The target is an HTH gntR-type domain-containing protein from Actinomycetes, or possibly one domain of it.

Target sequence: MTLDPDISTPLWRQLVDVLVARIEDGTYRKGGRLPSEVSLQQEFGVARGTVRHALQHLVAEGIAETTNGKGTYVRP

Starting minibinder sequence: SRKAREAALKKQIAENMAKKEKIDDEQHAYVKQLVAERRAQGSEPGLTEDAVVRELKANDPQYQKDMARYLELLAENDAINAELQ

The two are predicted to dock like this:
């Protein structure tokens, strides 16, 4: 899956949309762990700030939660 | 003893976390430096960190090696956590 830097939608927003779709289709299980920040950087070819922005958005929307020192998880 | 083994494994997890955080922080700082330097040269005023990361991922063996090491440290910690269950 490749994000498009040449459209008006910011890369962090495009990443959110991909992650949400993967949660909805069961690729990421409810209660399960999302890929690490570096894994997402490597998969999508985006910088750390872009990945952090996308993950922070998922947390703010109640879709994901951060566990101290354990990463970001899909809310059950 | 089981208690001593669990303490050693938890210590290894913490050491691996510190190593991977250092890799991530150093690479982030390097990307920021490259963006700043290339923007200052005047030919790439709109250069983004995302674009630099994409270039490094495709073309820079040291960047590729560092990211592989980060992922190895995560995989090691996943295995240790499974053992601690």
């Amino acid at each position: 899956m490749t994000l498009d830097p040449d459209i008006s939608t910011p890369l962090w927003r495009q990443l959110v949309d991909v992650l949400v779709a993967r949660i909805e289709d069961g690729t990421y299980r409810k209660g399960g762990r999302l890929p690490s920040e570096v894994s997402l950087q490597q998969e999508f070819g985006v910088a750390r700030g872009t990945v952090r922005h996308a993950l922070q958005h998922l947390v703010a929307e109640g879709i994901a939660e951060t566990t101290n020192g354990k990463g970001t998880y899909v809310r059950p | 003893s089981r208690k001593a083994r669990e303490a050693a494994l938890k210590k290894q997890i913490a050491e691996n976390m510190a190593k991977k955080e250092k890799i991530d922080d150093e690479q982030h700082a390097y990307v920021k430096q490259l963006v700043a330097e290339r923007r200052a040269q005047g030919s790439e005023p709109g250069l983004t960190e995302d674009a630099v990361v994409r270039e490094l991922k495709a073309n820079d063996p040291q960047y590729q090696k560092d990211m592989a090491r980060y992922l190895e440290l995560l995989a090691e910690n996943d295995a240790i956590n499974a053992e601690l269950q």

All the structures and outcomes here come from computation, and none has been measured in an experiment.

What happens if we mutate the binder from M to F at position 67, in helix 3? Predicted binding is much weaker. M67 rests against the target's Q42 in the parent, whereas the mutant has no dependable placement on the target. A rigid ring may not fit where a flexible chain does.

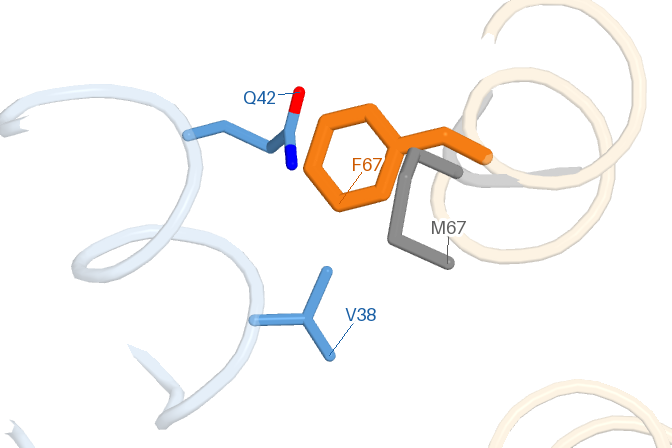
M to F at position 67, overlaid on the parent's pose, with the old side chain in gray, the new one in orange and the target's V38 and Q42 in blue. Only one of the repeated predictions is pictured each time, with dashes for its possible hydrogen bonds; the description keeps to bonds found in a majority of the models.

How about K to Y at position 20, in helix 1? The modelled interface deteriorates sharply. K20 has no lasting contact with the target, yet with Y20 the docking becomes uncertain. The contacts do not explain this.

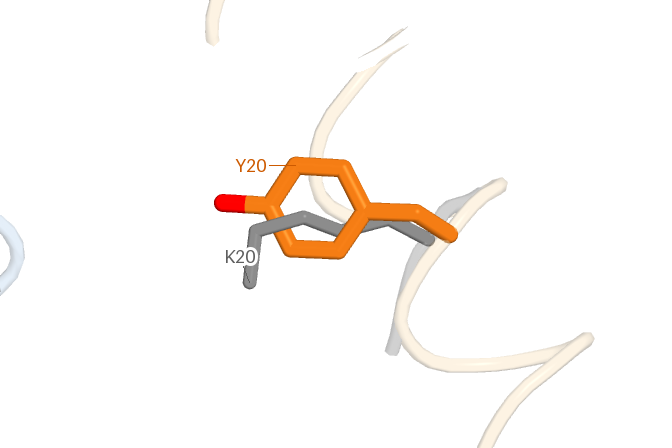
K to Y at position 20, overlaid on the parent's pose, with no target residue near enough to draw.

What does D to Y at position 78, in helix 3, do? This mutant is predicted to bind far more weakly. D78 forms a salt bridge with R33 in a target loop. A neutral, bulky tyrosine cannot supply that charge, which may be why no reliable binding arrangement emerges.

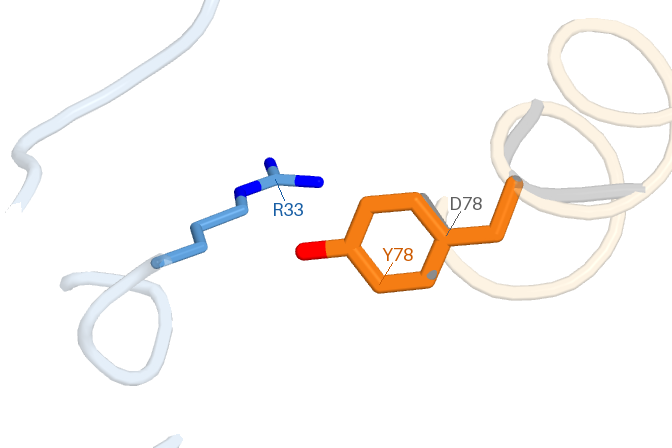
D to Y at position 78, overlaid on the parent's pose, beside the target's R33.

Suppose we try Y to F at position 70, in the same helix? Predicted binding is weaker. Y70 lies against the target's V38, and with F70 the binder's placement is in doubt. Only a hydroxyl has gone, and the packing contact offers no clear reason why that should matter.

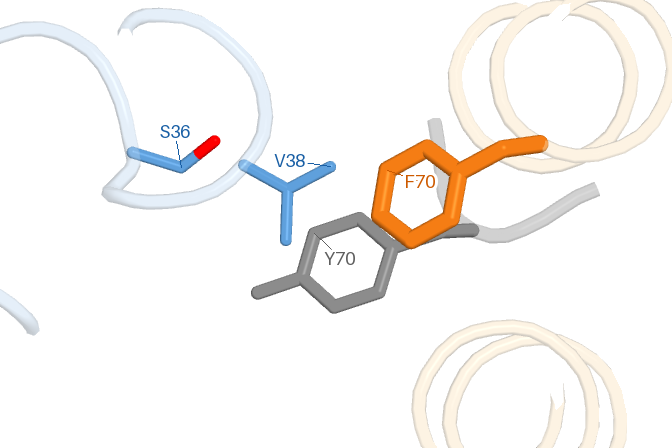
Y to F at position 70, near the target's S36 and V38.

And D to N at position 78? The modelled interface deteriorates greatly, leaving no trustworthy docking. Asparagine is nearly the shape of aspartate but cannot form the salt bridge with the target's R33. Since both a large and a similarly sized neutral residue fare badly, the negative charge is probably what counts.

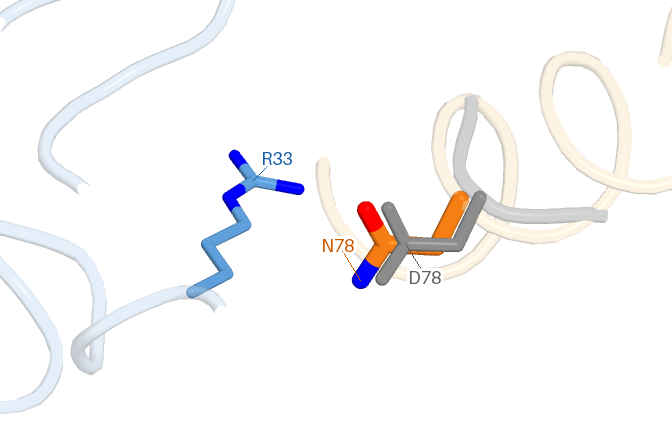
D to N at position 78, overlaid on the parent's pose, next to the target's R33.

What follows from R to M at position 54, in helix 2? The mutant is predicted to bind more weakly. R54 grazes the target's P5, F44, G45 and V46, while M54 only brushes G45. Such faint contacts give little basis for an explanation.

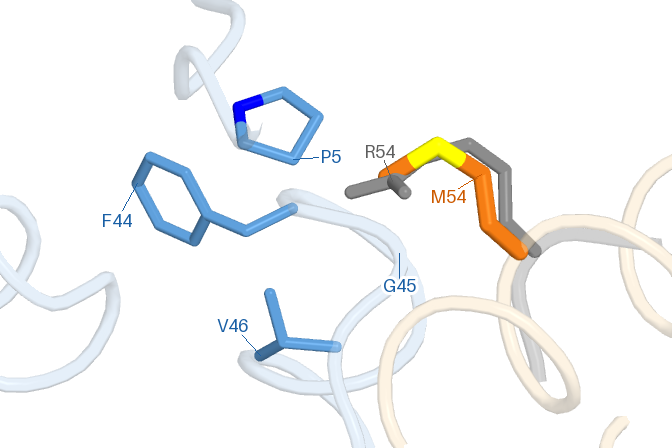
R to M at position 54, with the target's P5, F44, G45 and V46.

How does the binder respond to Y to A at position 63, in helix 3? Predicted binding is far weaker. Y63 makes a hydrogen bond with the target's Q42, and the mutant finds no convincing position on the target. Alanine removes both ring and hydroxyl, so we cannot tell which matters more.

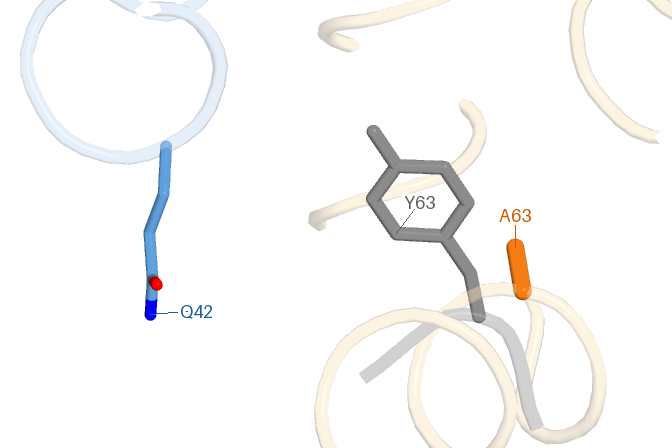
Y to A at position 63, beside the target's Q42.

What would you expect from H to E at position 28, in helix 1? The modelled interface deteriorates severely. H28 packs against the target's R48, and with E28 the complex is no longer well defined. An acid might seem a natural partner for arginine, but the binder's D24 and D25 already pair with R48, so a ring to lie against may be more useful than further charge.

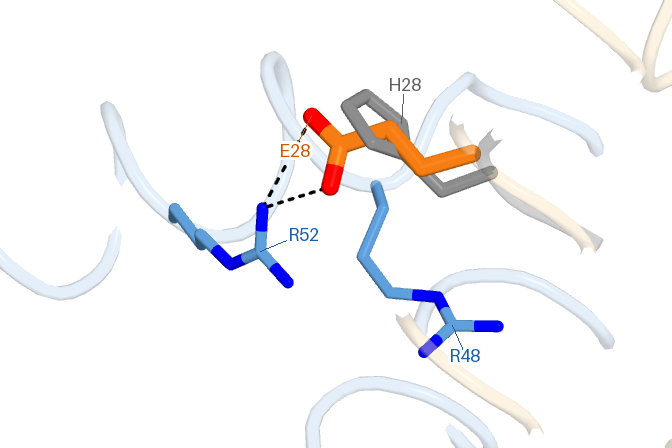
H to E at position 28, near the target's R48 and R52.

What difference does V to I at position 53, in helix 2, make? The mutant is predicted to bind much more weakly. V53 sits against V46 and A47 in a target loop, while I53 yields no dependable docking. Both side chains are hydrophobic and branched, which suggests there is no room for the extra carbon.

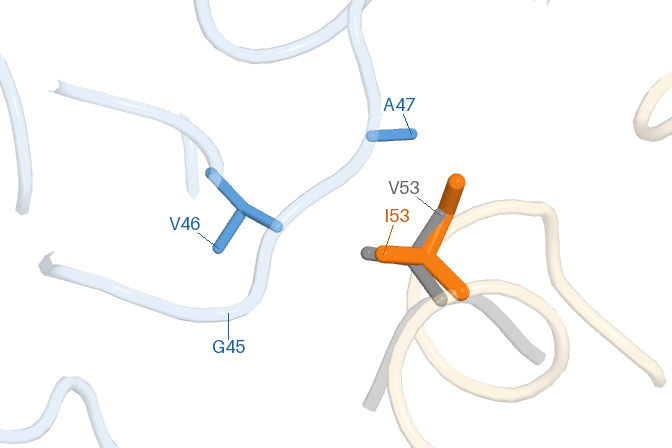
V to I at position 53, with the target's G45, V46 and A47.

What comes of D to S at position 24, in helix 1? Predicted binding is stronger. D24 packs against the target's R48 and forms salt bridges with R48 and R52, but it also lies close to the negatively charged E37. S24 makes just a hydrogen bond to R48, and elsewhere the binder's M67 gains contact with the target's V38. Relief from repulsion by E37 plausibly outweighs the lost salt bridges. This mutant becomes the parent.

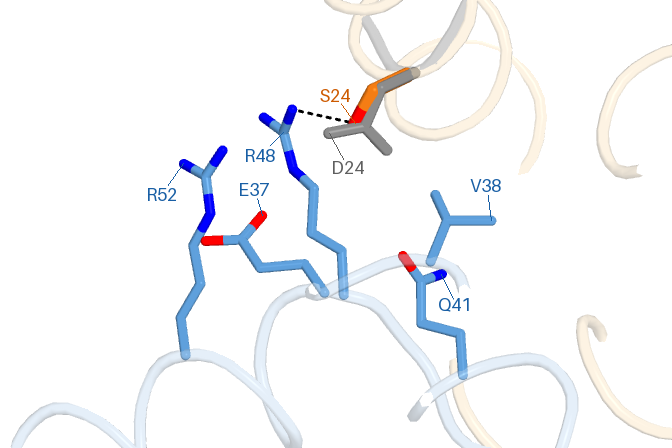
D to S at position 24, among the target's E37, V38, Q41, R48 and R52.

With S24 in place, what does L to K at position 71, in helix 3, do? The modelled interface deteriorates badly. L71 covers V38 and S39 on a target helix, whereas the lysine mutant cannot be placed with any assurance. A charged group is probably ill suited to covering the nonpolar V38.

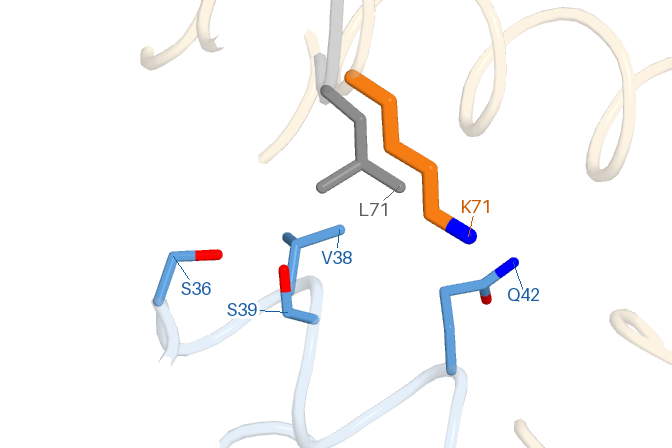
L to K at position 71, overlaid on the parent's pose, with the target's S36, V38, S39 and Q42.

How about Y to M at position 70? The mutant is predicted to bind much more tightly. M70 packs against the target's V38, as Y70 does, but its neighbours gain contacts: the binder's L74 now reaches V38, and M67 meets the target's Q41. A hydrogen bond from the binder's R54 to the backbone of the target's G45 is lost. A flexible, nonpolar chain may let helix 3 settle more closely than either the tyrosine or the phenylalanine ring allows. The parent now carries both S24 and M70.

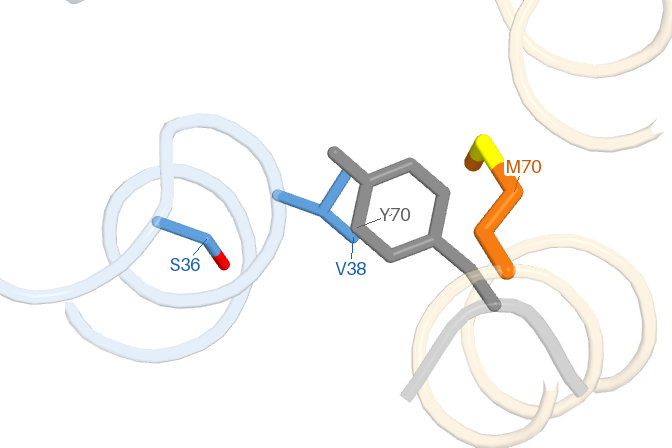
Y to M at position 70, beside the target's S36 and V38.

What if we then go from M to H at position 70? Predicted binding is much weaker. H70 still touches the target's V38, but the binder shifts and its L74 loses contact with that valine. Histidine is both rigid and polar, so this fits the idea that a pliable hydrophobic chain suits the site best.

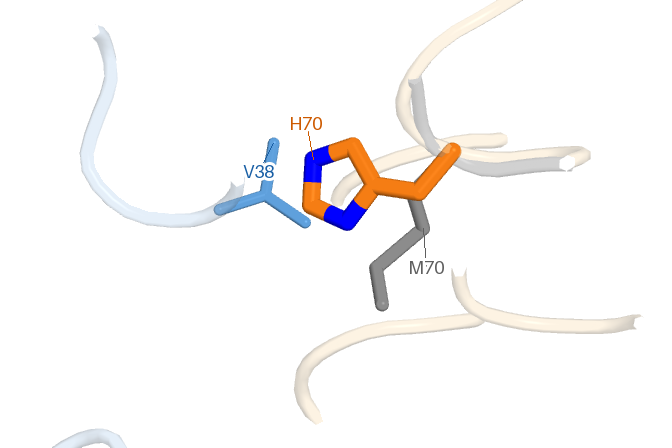
M to H at position 70, next to the target's V38.

How does L to F at position 71 fare? The modelled interface deteriorates. F71 keeps leucine's contacts with the target's V38 and S39 and extends to Q42, and the binder's E21 gains a salt bridge with the target's R52. However, the binder's M67 comes away from the target's Q41. The larger ring may disturb the neighbouring packing, at a cost the new contacts do not repay.

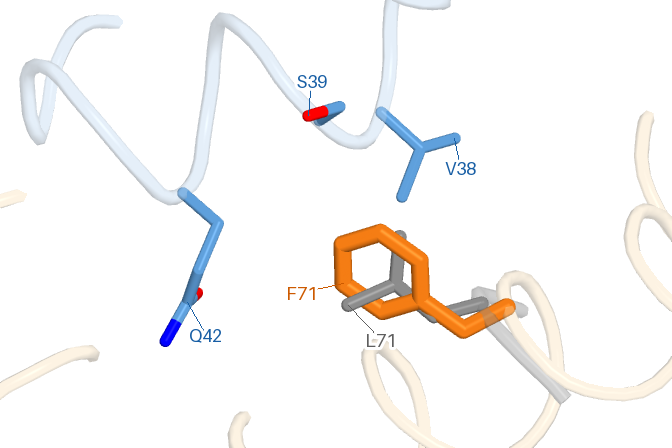
L to F at position 71, with the target's V38, S39 and Q42.

What is the effect of Q to M at position 27, in helix 1? Predicted binding is about the same. Q27 only skims the target's Q41, and M27 makes no persistent contact, although the binder's L71 picks up the target's Q42. This position seems peripheral, and the parent keeps Q27.

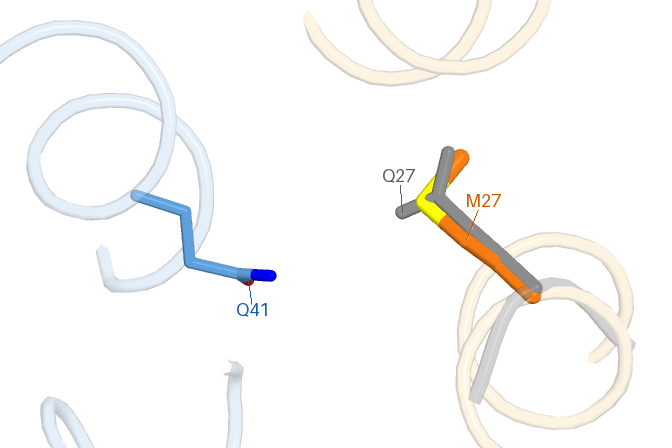
Q to M at position 27, near the target's Q41.

What about L to R at position 71? The mutant is predicted to bind far more weakly. In place of leucine's packing on the target's V38 and S39, there is no reliable docking at all. With lysine and arginine both very costly and phenylalanine less so, the site appears to favor a hydrophobic side chain of moderate size.

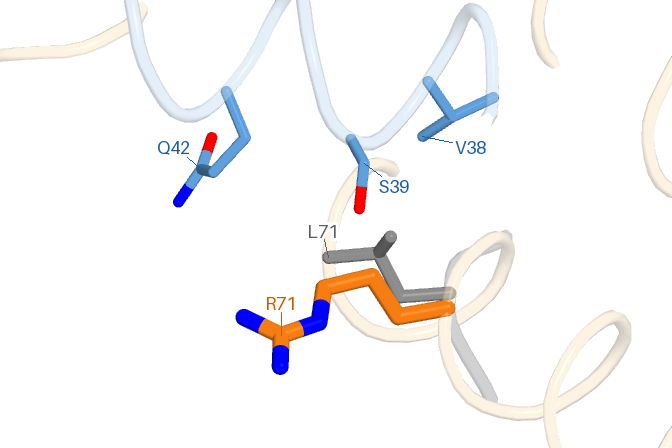
L to R at position 71, overlaid on the parent's pose, beside the target's V38, S39 and Q42.

Where does K to L at position 57, in helix 2, lead? The modelled interface is essentially no better or worse. K57 hydrogen bonds to the backbone of the target's Q42 and packs against Q42 and G45, while L57 retains only the G45 contact. Elsewhere the binder's E21 forms a salt bridge with the target's R52, and its M67 loses the target's Q41. Gains and losses may cancel, or the lysine's hydrogen bond may contribute little. K57 stays in the parent.

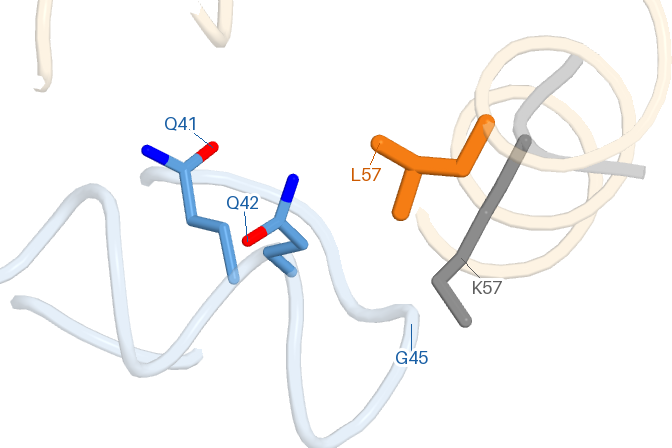
K to L at position 57, with the target's Q41, Q42 and G45.

And what does R to L at position 54 do? Predicted binding hardly changes. In this parent R54 rests on the target's P5, whereas L54 just grazes G45, so the P5 contact looks dispensable. The contacts do not reveal why leucine is tolerated when methionine, tried in the starting design, is not. The parent keeps R54.

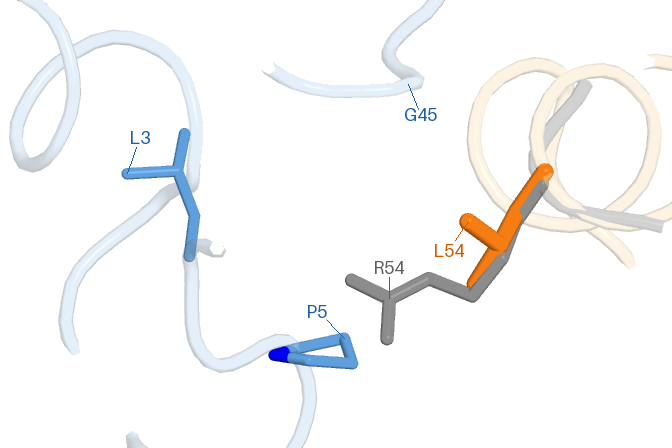
R to L at position 54, near the target's L3, P5 and G45.

The best design overall carries D to S at position 24 and Y to M at position 70. It is predicted to bind much more tightly than the starting design, and its interface is modelled with confidence.

Final sequence: SRKAREAALKKQIAENMAKKEKISDEQHAYVKQLVAERRAQGSEPGLTEDAVVRELKANDPQYQKDMARMLELLAENDAINAELQ

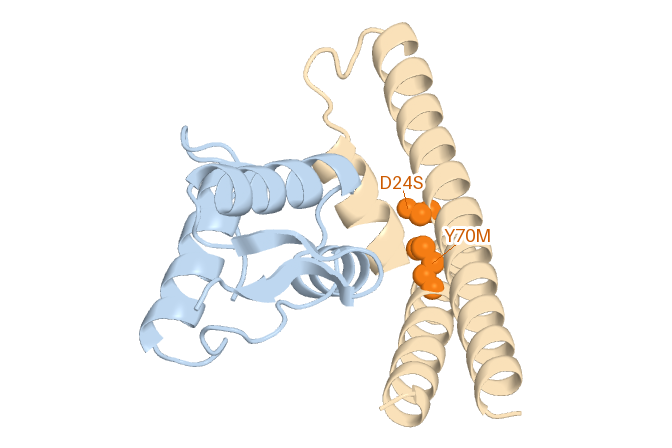
The whole final complex, with the target in pale blue, the binder in pale orange and the side chains that differ from the start as orange spheres.

So what does this target want from a binder? Along the target helix bearing V38, S39, Q41 and Q42, the predictions favor nonpolar, non-aromatic side chains: M67, M70 and L71, joined by L74. They also favor a negative charge at binder position 78, facing R33, and a valine at position 53, against V46 and A47. Around the target's R48, they favor the ring of H28 and a small, neutral hydrogen-bonding residue at position 24, which lies near the target's E37.

The binder's D25 pairs with R48, and its D50 packs on the target's L11 and hydrogen bonds to T50 and the A47 backbone, though neither is tested by mutation. K20 and Y63 seem worth keeping, even though neither is among the final design's contacts. Positions 27 and 57 tolerate the replacements tried, and position 54 gives mixed results.

The predictions argue against rings at binder positions 67, 70 and 71, positive charge at 71, extra bulk at 53, acids at 24 and 28, and loss of the charge at 78.